# A nanobody against a Bacteroidota response regulator receiver domain

The nanobody covers a helical face and the neighboring loops of a response regulator receiver domain-containing protein from Bacteroidota. Hydrophobic side chains fill the middle of this surface, with acidic ones along its edges. All structures and binding outcomes here are computational predictions, and none has been measured.

Target sequence: MKKQIVVVEDNYSIRELIEYILEDYQIEVISFGTAGDFRNAMAGVNPDLYLLDIMLPDGNGVDLCQELKAEPASRETPIIMMSAHFDEGQVECGAEDFIAKPFDIDNLISRIEHQIA

Starting nanobody: EVQLLESGGGEVQPGGSLRLSCAASGFTLSDYIASWYRQAPGKQREWVSTIFPRGKILYAESVKGRFTISRDNAKNTLYLQMSSLRAEDTAVYYCAAAKKPKYIAPDGGFLPYDYWGQGTLVTVKP

The predicted pose of the binder on its target:
């Protein structure tokens, strides 16, 4: 059965590259470029994992993480946060993992597989 | 014997058009992620466009609507059709090919590429 991941990332090229890479691992990607677009669609998706950028054009991905952890339908779904330059380490939002940009593709795949195995 | 060879560069007036070609030899280009990059004098190399083996196409925001990437599998050749050219498009243009990306950069590019061309100069007159 094919796993499904939601990606919220404002850079179109990064969204498409993640989708391209994950196809080789039988992982379907549904992606959004803004927090607003994700919020408008979130009732219609039930992914196995959320991959969220902290920095979004219309908000902060930490807020999305907190919203997802507060809702019963999404509370148990793993969240990995992406940061472009997050040298302080942790942001308290309930996410299961963090990955810094730029990131190694094998590392990204390993983290995703760890959460959805 | 592996080679990427760009051609088609030259001088053009603002608003003009050029078509760049990148002939691949020693490997099958359609099995590779193929990209165009450019480097203006004194600047870092900049990603322009990518075509994937399965045909997905990406463009940098600065060239969307003006540039078109394509690939002719029978000729093992990558193309970049450039139109509505501007002074800021002046650069040496490089093609590059990667079998599989290993690294996702913040700007949407990926590294390393397995092969790079030597470049072809495009000059847009002021």
């Amino acid at each position: 059965m094919k796993k499904q991941i939601v990606v919220v990332e404002d850079n179109y090229s990064i969204r498409e590259l993640i989708e391209y890479i994950l196809e080789d691992y039988q992982i379907e990607v549904i992606s959004f470029g803004t927090a607003g677009d994700f919020r408008n669609a979130m009732a219609g998706v039930n992914p196995d994992l959320y991959l969220l950028d902290i920095m979004l054009p219309d908000g902060n991905g930490v807020d999305l993480c907190q919203e997802l952890k507060a809702e019963p339908a999404s509370r148990e779904t793993p969240i990995i946060m992406m940061s472009a330059h997050f040298d302080e380490g942790q942001v308290e939002c309930g996410a299961e993992d963090f990955i810094a940009k730029p990131f190694d593709i094998d590392n990204l795949i390993s983290r995703i597989e760890h959460q959805i195995a | 014997e592996v080679q990427l060879l760009e051609s088609g560069g030259g001088e053009v007036q603002p608003g003009g058009s050029l078509r760049l070609s990148c002939a691949a030899s020693g490997f099958t280009l359609s099995d590779y992620i193929a990209s165009w990059y450019r480097q203006a004098p004194g600047k870092q190399r900049e990603w322009v466009s990518t075509i994937f083996p399965r045909g997905k196409i990406l463009y940098a925001e600065s060239v969307k609507g003006r540039f078109t990437i394509s690939r002719d599998n029978a000729k093992n050749t990558l193309y970049l059709q450039m139109s509505s050219l501007r002074a800021e498009d002046t650069a040496v243009y490089y093609c590059a090919a990667a079998k599989k990306p290993k690294y996702i950069a913040p700007d949407g590019g990926f590294l390393p590429y397995d092969y790079w061309g030597q470049g072809t100069l495009v000059t847009v007159k002021p």

Numbering is sequential along each chain and follows no antibody scheme. At the start, CDR2 lies along the target helix from Y12 to D24. CDR3 reaches both that helix and target P102 to I105, where it makes backbone hydrogen bonds. Each candidate is compared with the parent sequence, the best design up to that point.

## CDR3 and its neighbors

Candidate 1 carries I33R/A105V. Binder I33, in CDR1, rests against target Y20, while A105 in CDR3 only grazes target I14 and P102. Predicted affinity is lower. The complex cannot be modelled with confidence, so the fate of these contacts is unknown.

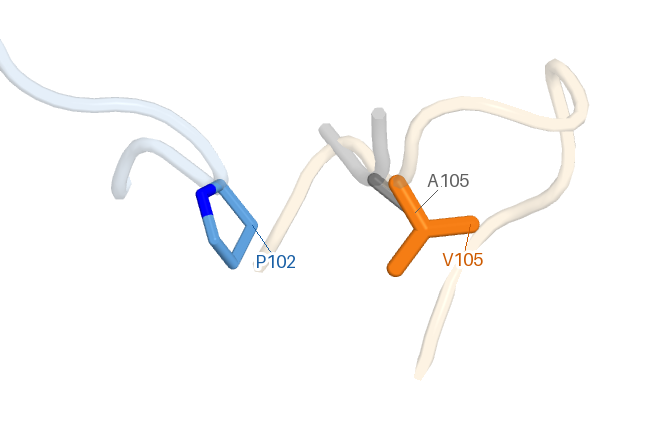
A105V beside target P102, with the old side chain in gray, the new one in orange and the target in blue. Throughout, dashed lines are the polar contacts of just the one model drawn; the text counts only contacts that most of the models share.

Candidate 2, F52H/Y103A/P106E, replaces three rings. Binder F52 in CDR2 covers target L17 and Y20, Y103 lies against target P102 and F103, and P106 also meets target P102. The set is computed to be unfavorable. No reliable pose emerges, leaving lost aromatic packing as only a possible cause.

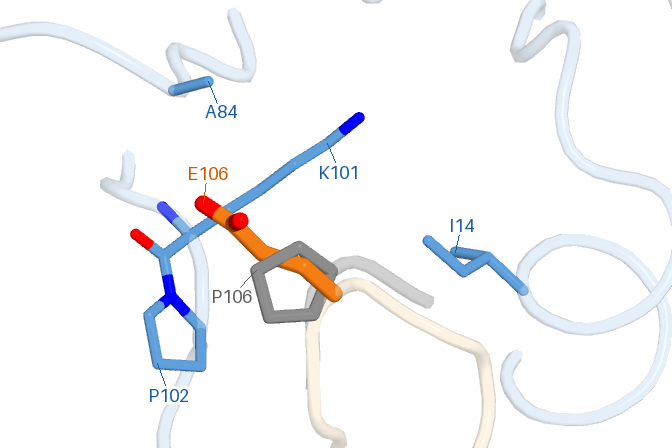
P106E with target I14, A84, K101 and P102.

Candidate 3 changes CDR3 alone, through Y103F/G108R/F110N. Binder Y103 contacts target P102 and F103, G108 skims target N11, S13, I14 and L17, and F110 leans on target L17. It ranks lower. Its placement is uncertain, though polar asparagine is plausibly a poor partner for the target leucine.

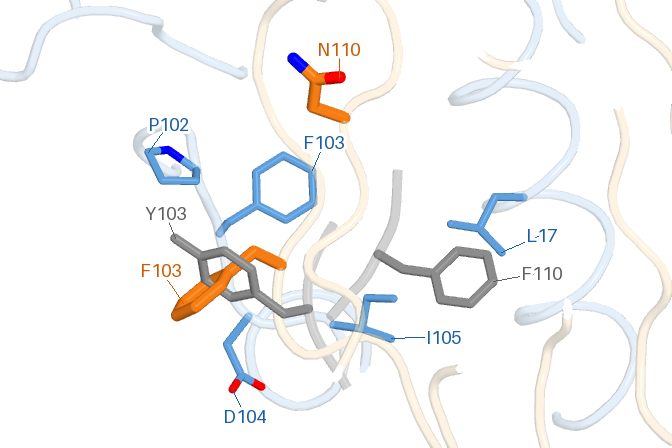
Y103F and F110N with target L17 and P102 to I105.

Candidate 4 makes two CDR2 substitutions, P53A/Y59K. The proline sits against target Y20, and the tyrosine just reaches target S13. Predicted affinity is about the same. Binder A53 only brushes target Y20, K59 stays marginal, and CDR3 loses some packing on target I14 and I105. A new hydrogen bond from binder R54 to target Y20 may offset these losses.

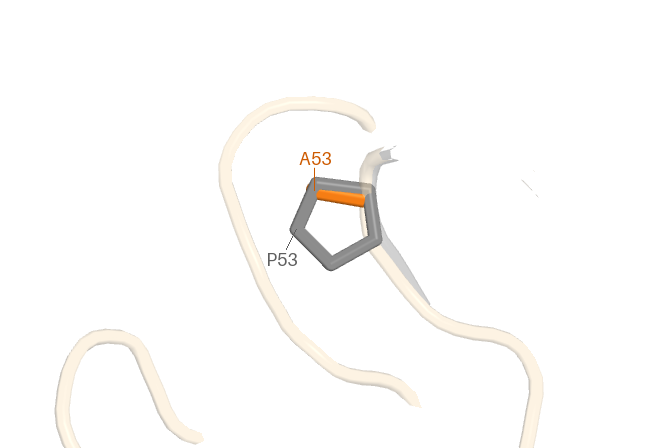
P53A, with the old binder laid onto the new pose.

In candidate 5, the substitutions are R54N/K102Y/G108W. Binder R54 in CDR2 forms salt bridges with target E23 and D24, K102 pairs its backbone with that of target I105, and G108 skims the start of the helix. The ranking is essentially unchanged, so the starting design remains the parent sequence. Binder N54 contacts target Y20 and hydrogen bonds to E23, and binder K56 gains a salt bridge to target E19, perhaps compensating for the lost charge pairs. Binder Y102 keeps the backbone bond, and W108 finds no stable contact.

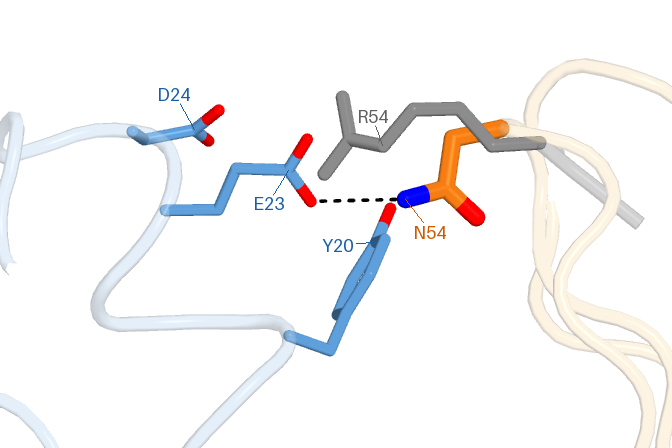
R54N with target Y20, E23 and D24.

Candidate 6, P101V/P106E, replaces two CDR3 prolines that rest on target I105 and P102, respectively. Predicted affinity is higher, and this becomes the parent sequence. Binder V101 reaches target I21 as well as I105, E106 lies against target K101, and binder K102 gains salt bridges to target D104 and D106. Removing the prolines may let the loop settle more closely. P106E also appears in the unfavorable candidate 2, so its own contribution is unclear.

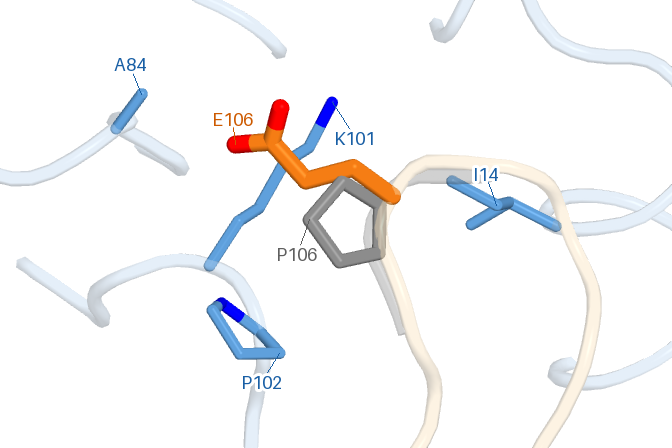
P106E among target I14, A84, K101 and P102.

## The hydrophobic patch around target L17, Y20 and I21

Candidate 7 introduces K56L/F110L. In the parent sequence, binder K56 in CDR2 forms a salt bridge with target E16, and F110 only grazes target L17. The pair is computed to be favorable and is carried forward. Binder L56 now lies on target Y20 and L110 on target L17. This nonpolar packing seems to outweigh the loss of salt bridges to target E16 and D106, along with the contacts of binder L58 with target Y12 and binder V101 with target I21.

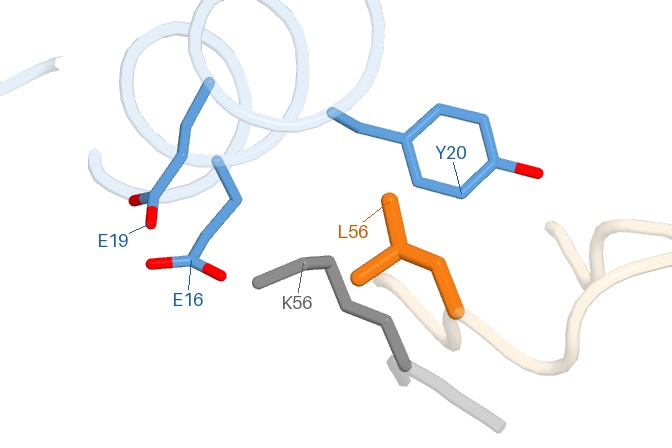
K56L with target E16, E19 and Y20.

Candidate 8 is F52H/Y103E/A105S. Binder F52 covers target L17 and Y20, Y103 now lies against target D104, and A105 has little contact with target I14 and P102. It ranks lower. Binder H52 keeps the same partners, E103 meets target P102, and S105 remains peripheral. Binder L58 and L110 lose their packing on target L17 as L56 gains it, and the salt bridge to target D104 disappears. Histidine may be too polar for this patch, or glutamate may be unwelcome near the acidic target residue.

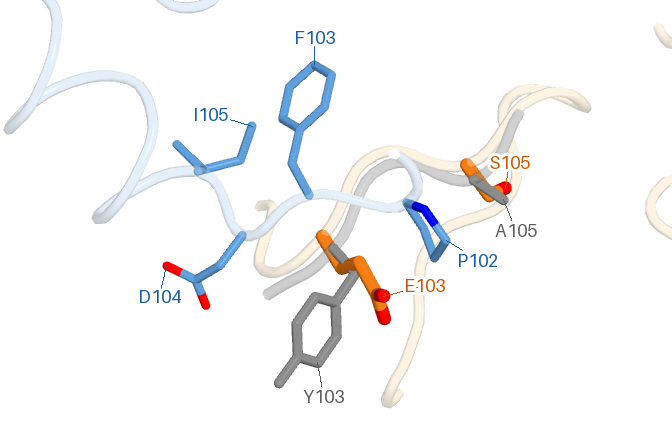
Y103E and A105S with target P102, F103, D104 and I105.

Candidate 9 combines I33N/V101I/Y103T. In the current parent sequence, binder I33 has no stable target contact, V101 only brushes target I105, and Y103 rests on target D104. It ranks higher, and all three substitutions are kept. Binder I101 fits against target Y20 and I21, T103 meets target P102, and R54 gains a backbone hydrogen bond to target Y20. Binder N33 stays out of contact. Isoleucine's longer reach into the hydrophobic patch is a likely contributor, though it is not tested alone.

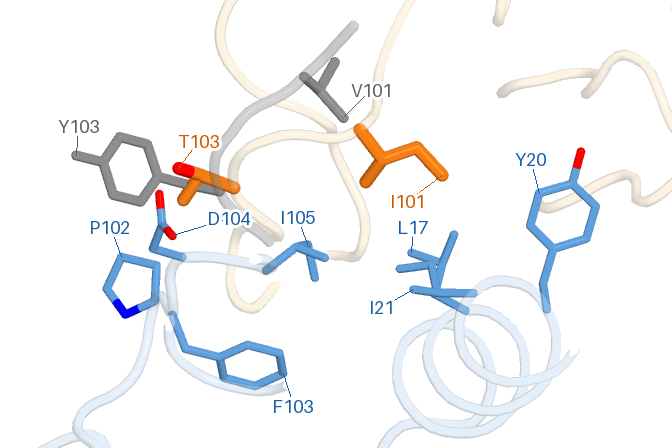
Y103T and V101I with target L17, Y20, I21 and P102 to I105.

## CDR2 along the target helix

Candidate 10 carries L56I/G108N. Binder L56 spans target E16 and Y20, and G108 lightly touches target S13 and L17. Predicted affinity is far lower. Binder I56 retains only target Y20, N108 presses on target S13, and R54 loses its backbone hydrogen bond to target Y20. Branching nearer the backbone may fit position 56 poorly. The asparagine may also cost something, but bulk alone is a doubtful explanation, since candidate 5 tolerates tryptophan there.

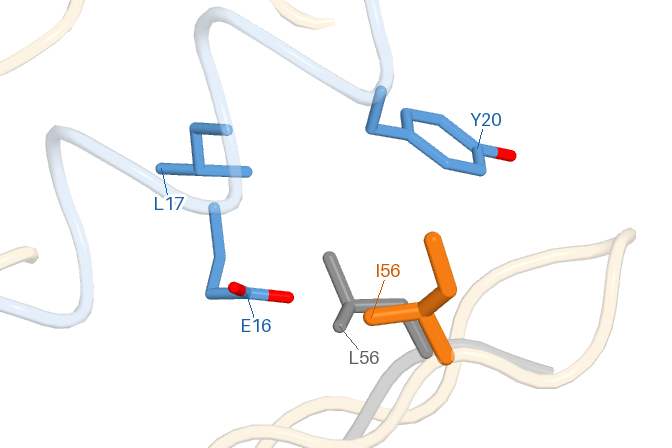
L56I with target E16, L17 and Y20.

Candidate 11 exchanges basic residues through R54K/K102R. Binder R54 packs and hydrogen bonds with target Y20 and pairs with target E23 and D24, while K102 bonds to the backbone of target I105. Predicted affinity holds about level, and the parent sequence stays. Binder K54 retains target Y20 and D24 but loses the salt bridge to E23. Binder R102 preserves the backbone bond, as expected of a contact that does not use the side chain.

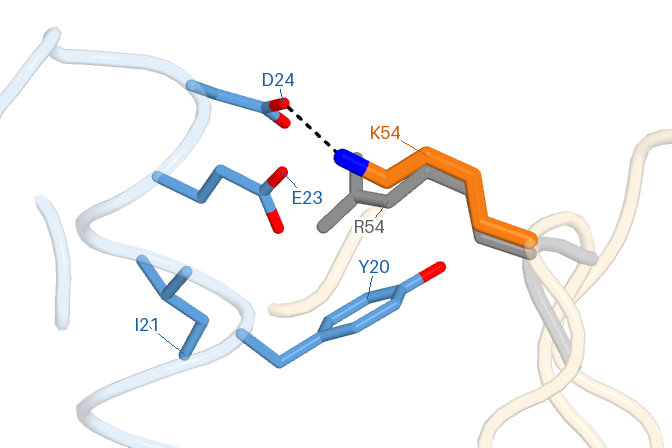
R54K with target Y20, I21, E23 and D24.

In candidate 12, L58H/G108D replaces a CDR2 leucine lying across target S13, E16 and L17 and a glycine that grazes target S13 and L17. The result is computed to be strongly unfavorable. Binder H58 keeps target S13 and E16 and hydrogen bonds to the latter, but neither it nor binder L110 now packs against target L17. Binder D108 has no lasting contact. Uncovering that leucine may be costly, as may adding negative charge near an acidic helix.

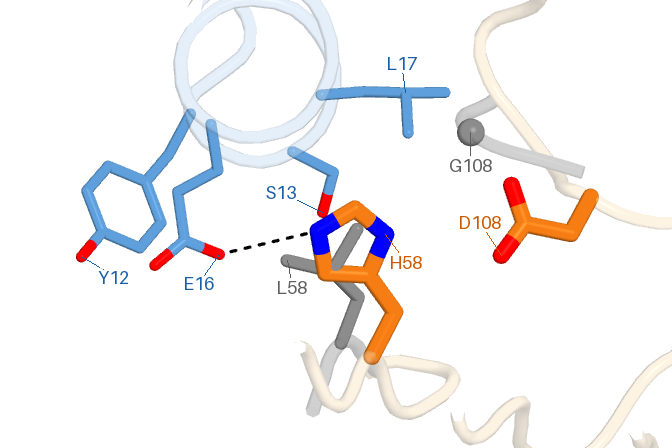
L58H and G108D with target Y12, S13, E16 and L17.

Candidate 13 is L58P/I101V. Binder L58 covers target S13, E16 and L17, and I101 sits on target Y20 and I21. It ranks far lower. Binder P58 reaches only target S13, V101 shifts to target I105, and L110 leaves target L17, although L56 picks it up. Both smaller side chains cover less of the helix, which probably matters, and proline may also distort the nanobody's strand.

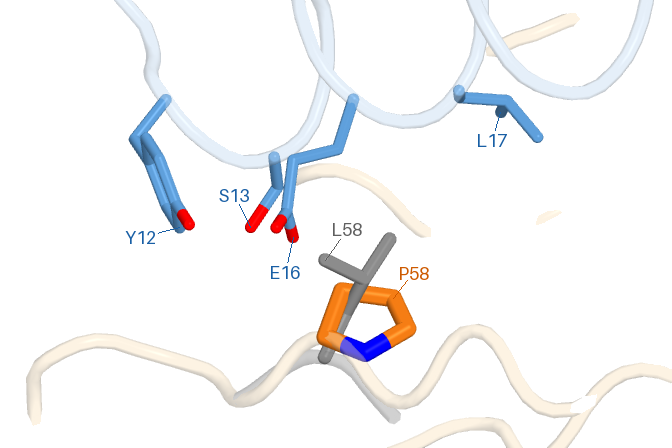
L58P with target Y12, S13, E16 and L17.

Candidate 14, F52G/L56Y, alters two binder residues that share target Y20, with F52 also on target L17 and L56 on target E16. Predicted affinity is much lower. Binder G52 makes no stable contact, Y56 lies on target L17 and Y20, and R54 loses its backbone hydrogen bond to target Y20 and its salt bridge to E23. A ring at position 56 apparently cannot stand in for the one removed from 52.

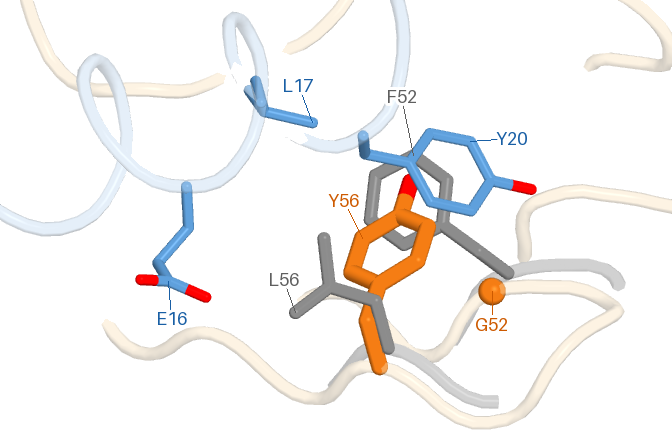
L56Y and F52G with target E16, L17 and Y20.

Candidate 15 pairs P53N/L56F. Binder P53 scarcely reaches target Y20, while L56 rests on target E16 and Y20. These substitutions are computed to be highly unfavorable. Both new residues keep the old contacts, but binder R54 loses its hydrogen bonds with target Y20 and its salt bridge to E23. The larger ring or the missing proline may shift CDR2, and new packing by binder W47 and K64 on target S13 and Y12 does not appear to compensate.

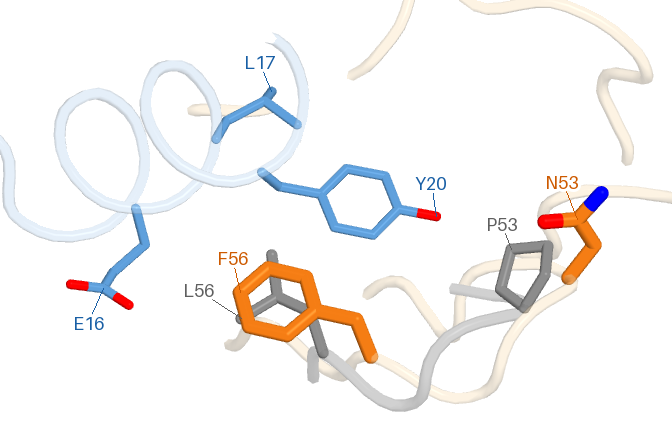
L56F and P53N with target E16, L17 and Y20.

## The CDR3 flanks and the helix face

Candidate 16 makes K102H/P112G in CDR3. Binder K102 shares a backbone hydrogen bond with target I105, and P112 has no persistent target contact. Predicted affinity is higher, and the pair joins the parent sequence. Binder H102 keeps the bond and G112 remains off the target, so the contacts do not explain the gain.

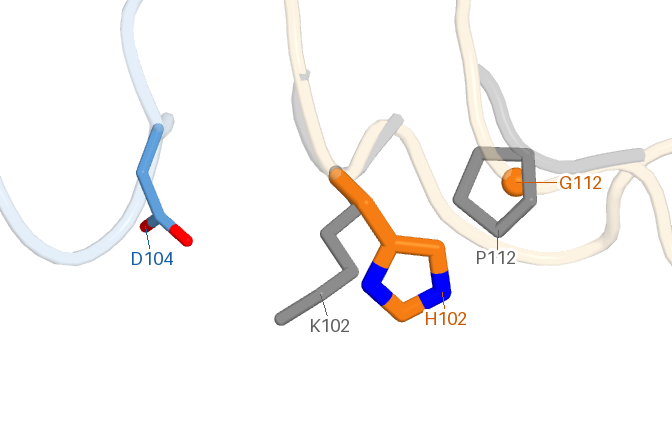
K102H and P112G with target D104.

Candidate 17 carries P53W/L58I/T103A. Binder P53 grazes target Y20, L58 spans target S13, E16 and L17, and T103 lies on target P102. It ranks much lower. Binder W53 stays peripheral, I58 retains only target S13, and A103 merely brushes target F103 to I105. Binder Y59 and L111 gain contacts with target S13 and P102, respectively, while R54 loses its backbone hydrogen bond to target Y20. Like histidine and proline at 58, isoleucine misses target L17, which suggests that leucine's shape matters here.

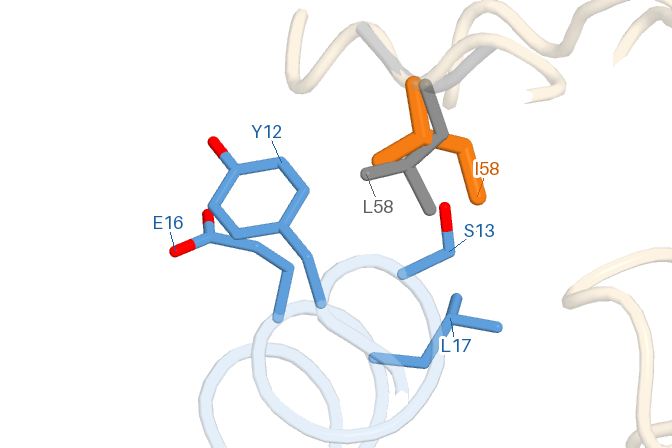
L58I with target Y12, S13, E16 and L17.

## The whole interface

Candidate 16 is the best design overall, with a confidently modelled interface and far higher predicted affinity than the start. It carries I33N/K56L/P101I/K102H/Y103T/P106E/F110L/P112G.

Final sequence: EVQLLESGGGEVQPGGSLRLSCAASGFTLSDYNASWYRQAPGKQREWVSTIFPRGLILYAESVKGRFTISRDNAKNTLYLQMSSLRAEDTAVYYCAAAKKIHTIAEDGGLLGYDYWGQGTLVTVKP

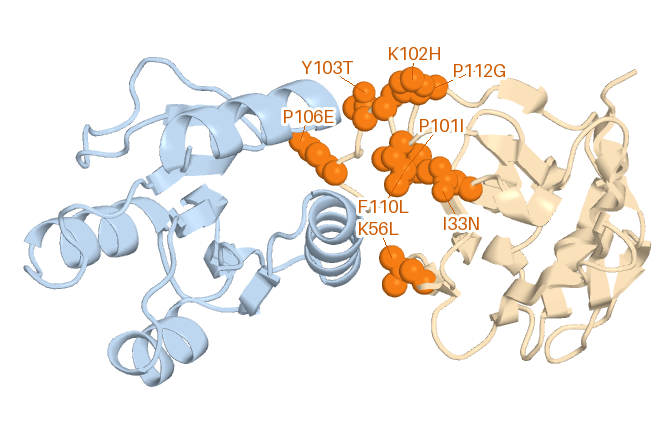
The final complex, with the target in pale blue, the binder in pale orange and side chains that differ from the start as orange spheres.

The predictions favor a binder that covers target L17, Y20 and I21 with well-fitted nonpolar side chains: phenylalanine at binder position 52, leucine at 56, 58 and 110, and isoleucine at 101. Binder I104, which is never varied, contacts target L17, I21, F103 and I105. Because substitutions always come in groups, each single-position preference is an inference.

Around this core, the favored design keeps backbone hydrogen bonds from binder positions 102 and 104 to target I105 and F103, and position 102 accepts several side chains. Binder T103 and E106 lie against target P102 and K101. Position 54 suits a polar or basic residue that can reach target E23 or D24, with arginine, lysine and asparagine faring similarly in the combinations tried.

The predictions disfavor combinations that put histidine or glycine at binder position 52, isoleucine or an aromatic ring at 56, or histidine, proline or isoleucine at 58. Asparagine and aspartate at 108 also warrant caution. On this surface, close packing over the helix appears to count for more than an extra salt bridge or hydrogen bond at its edge.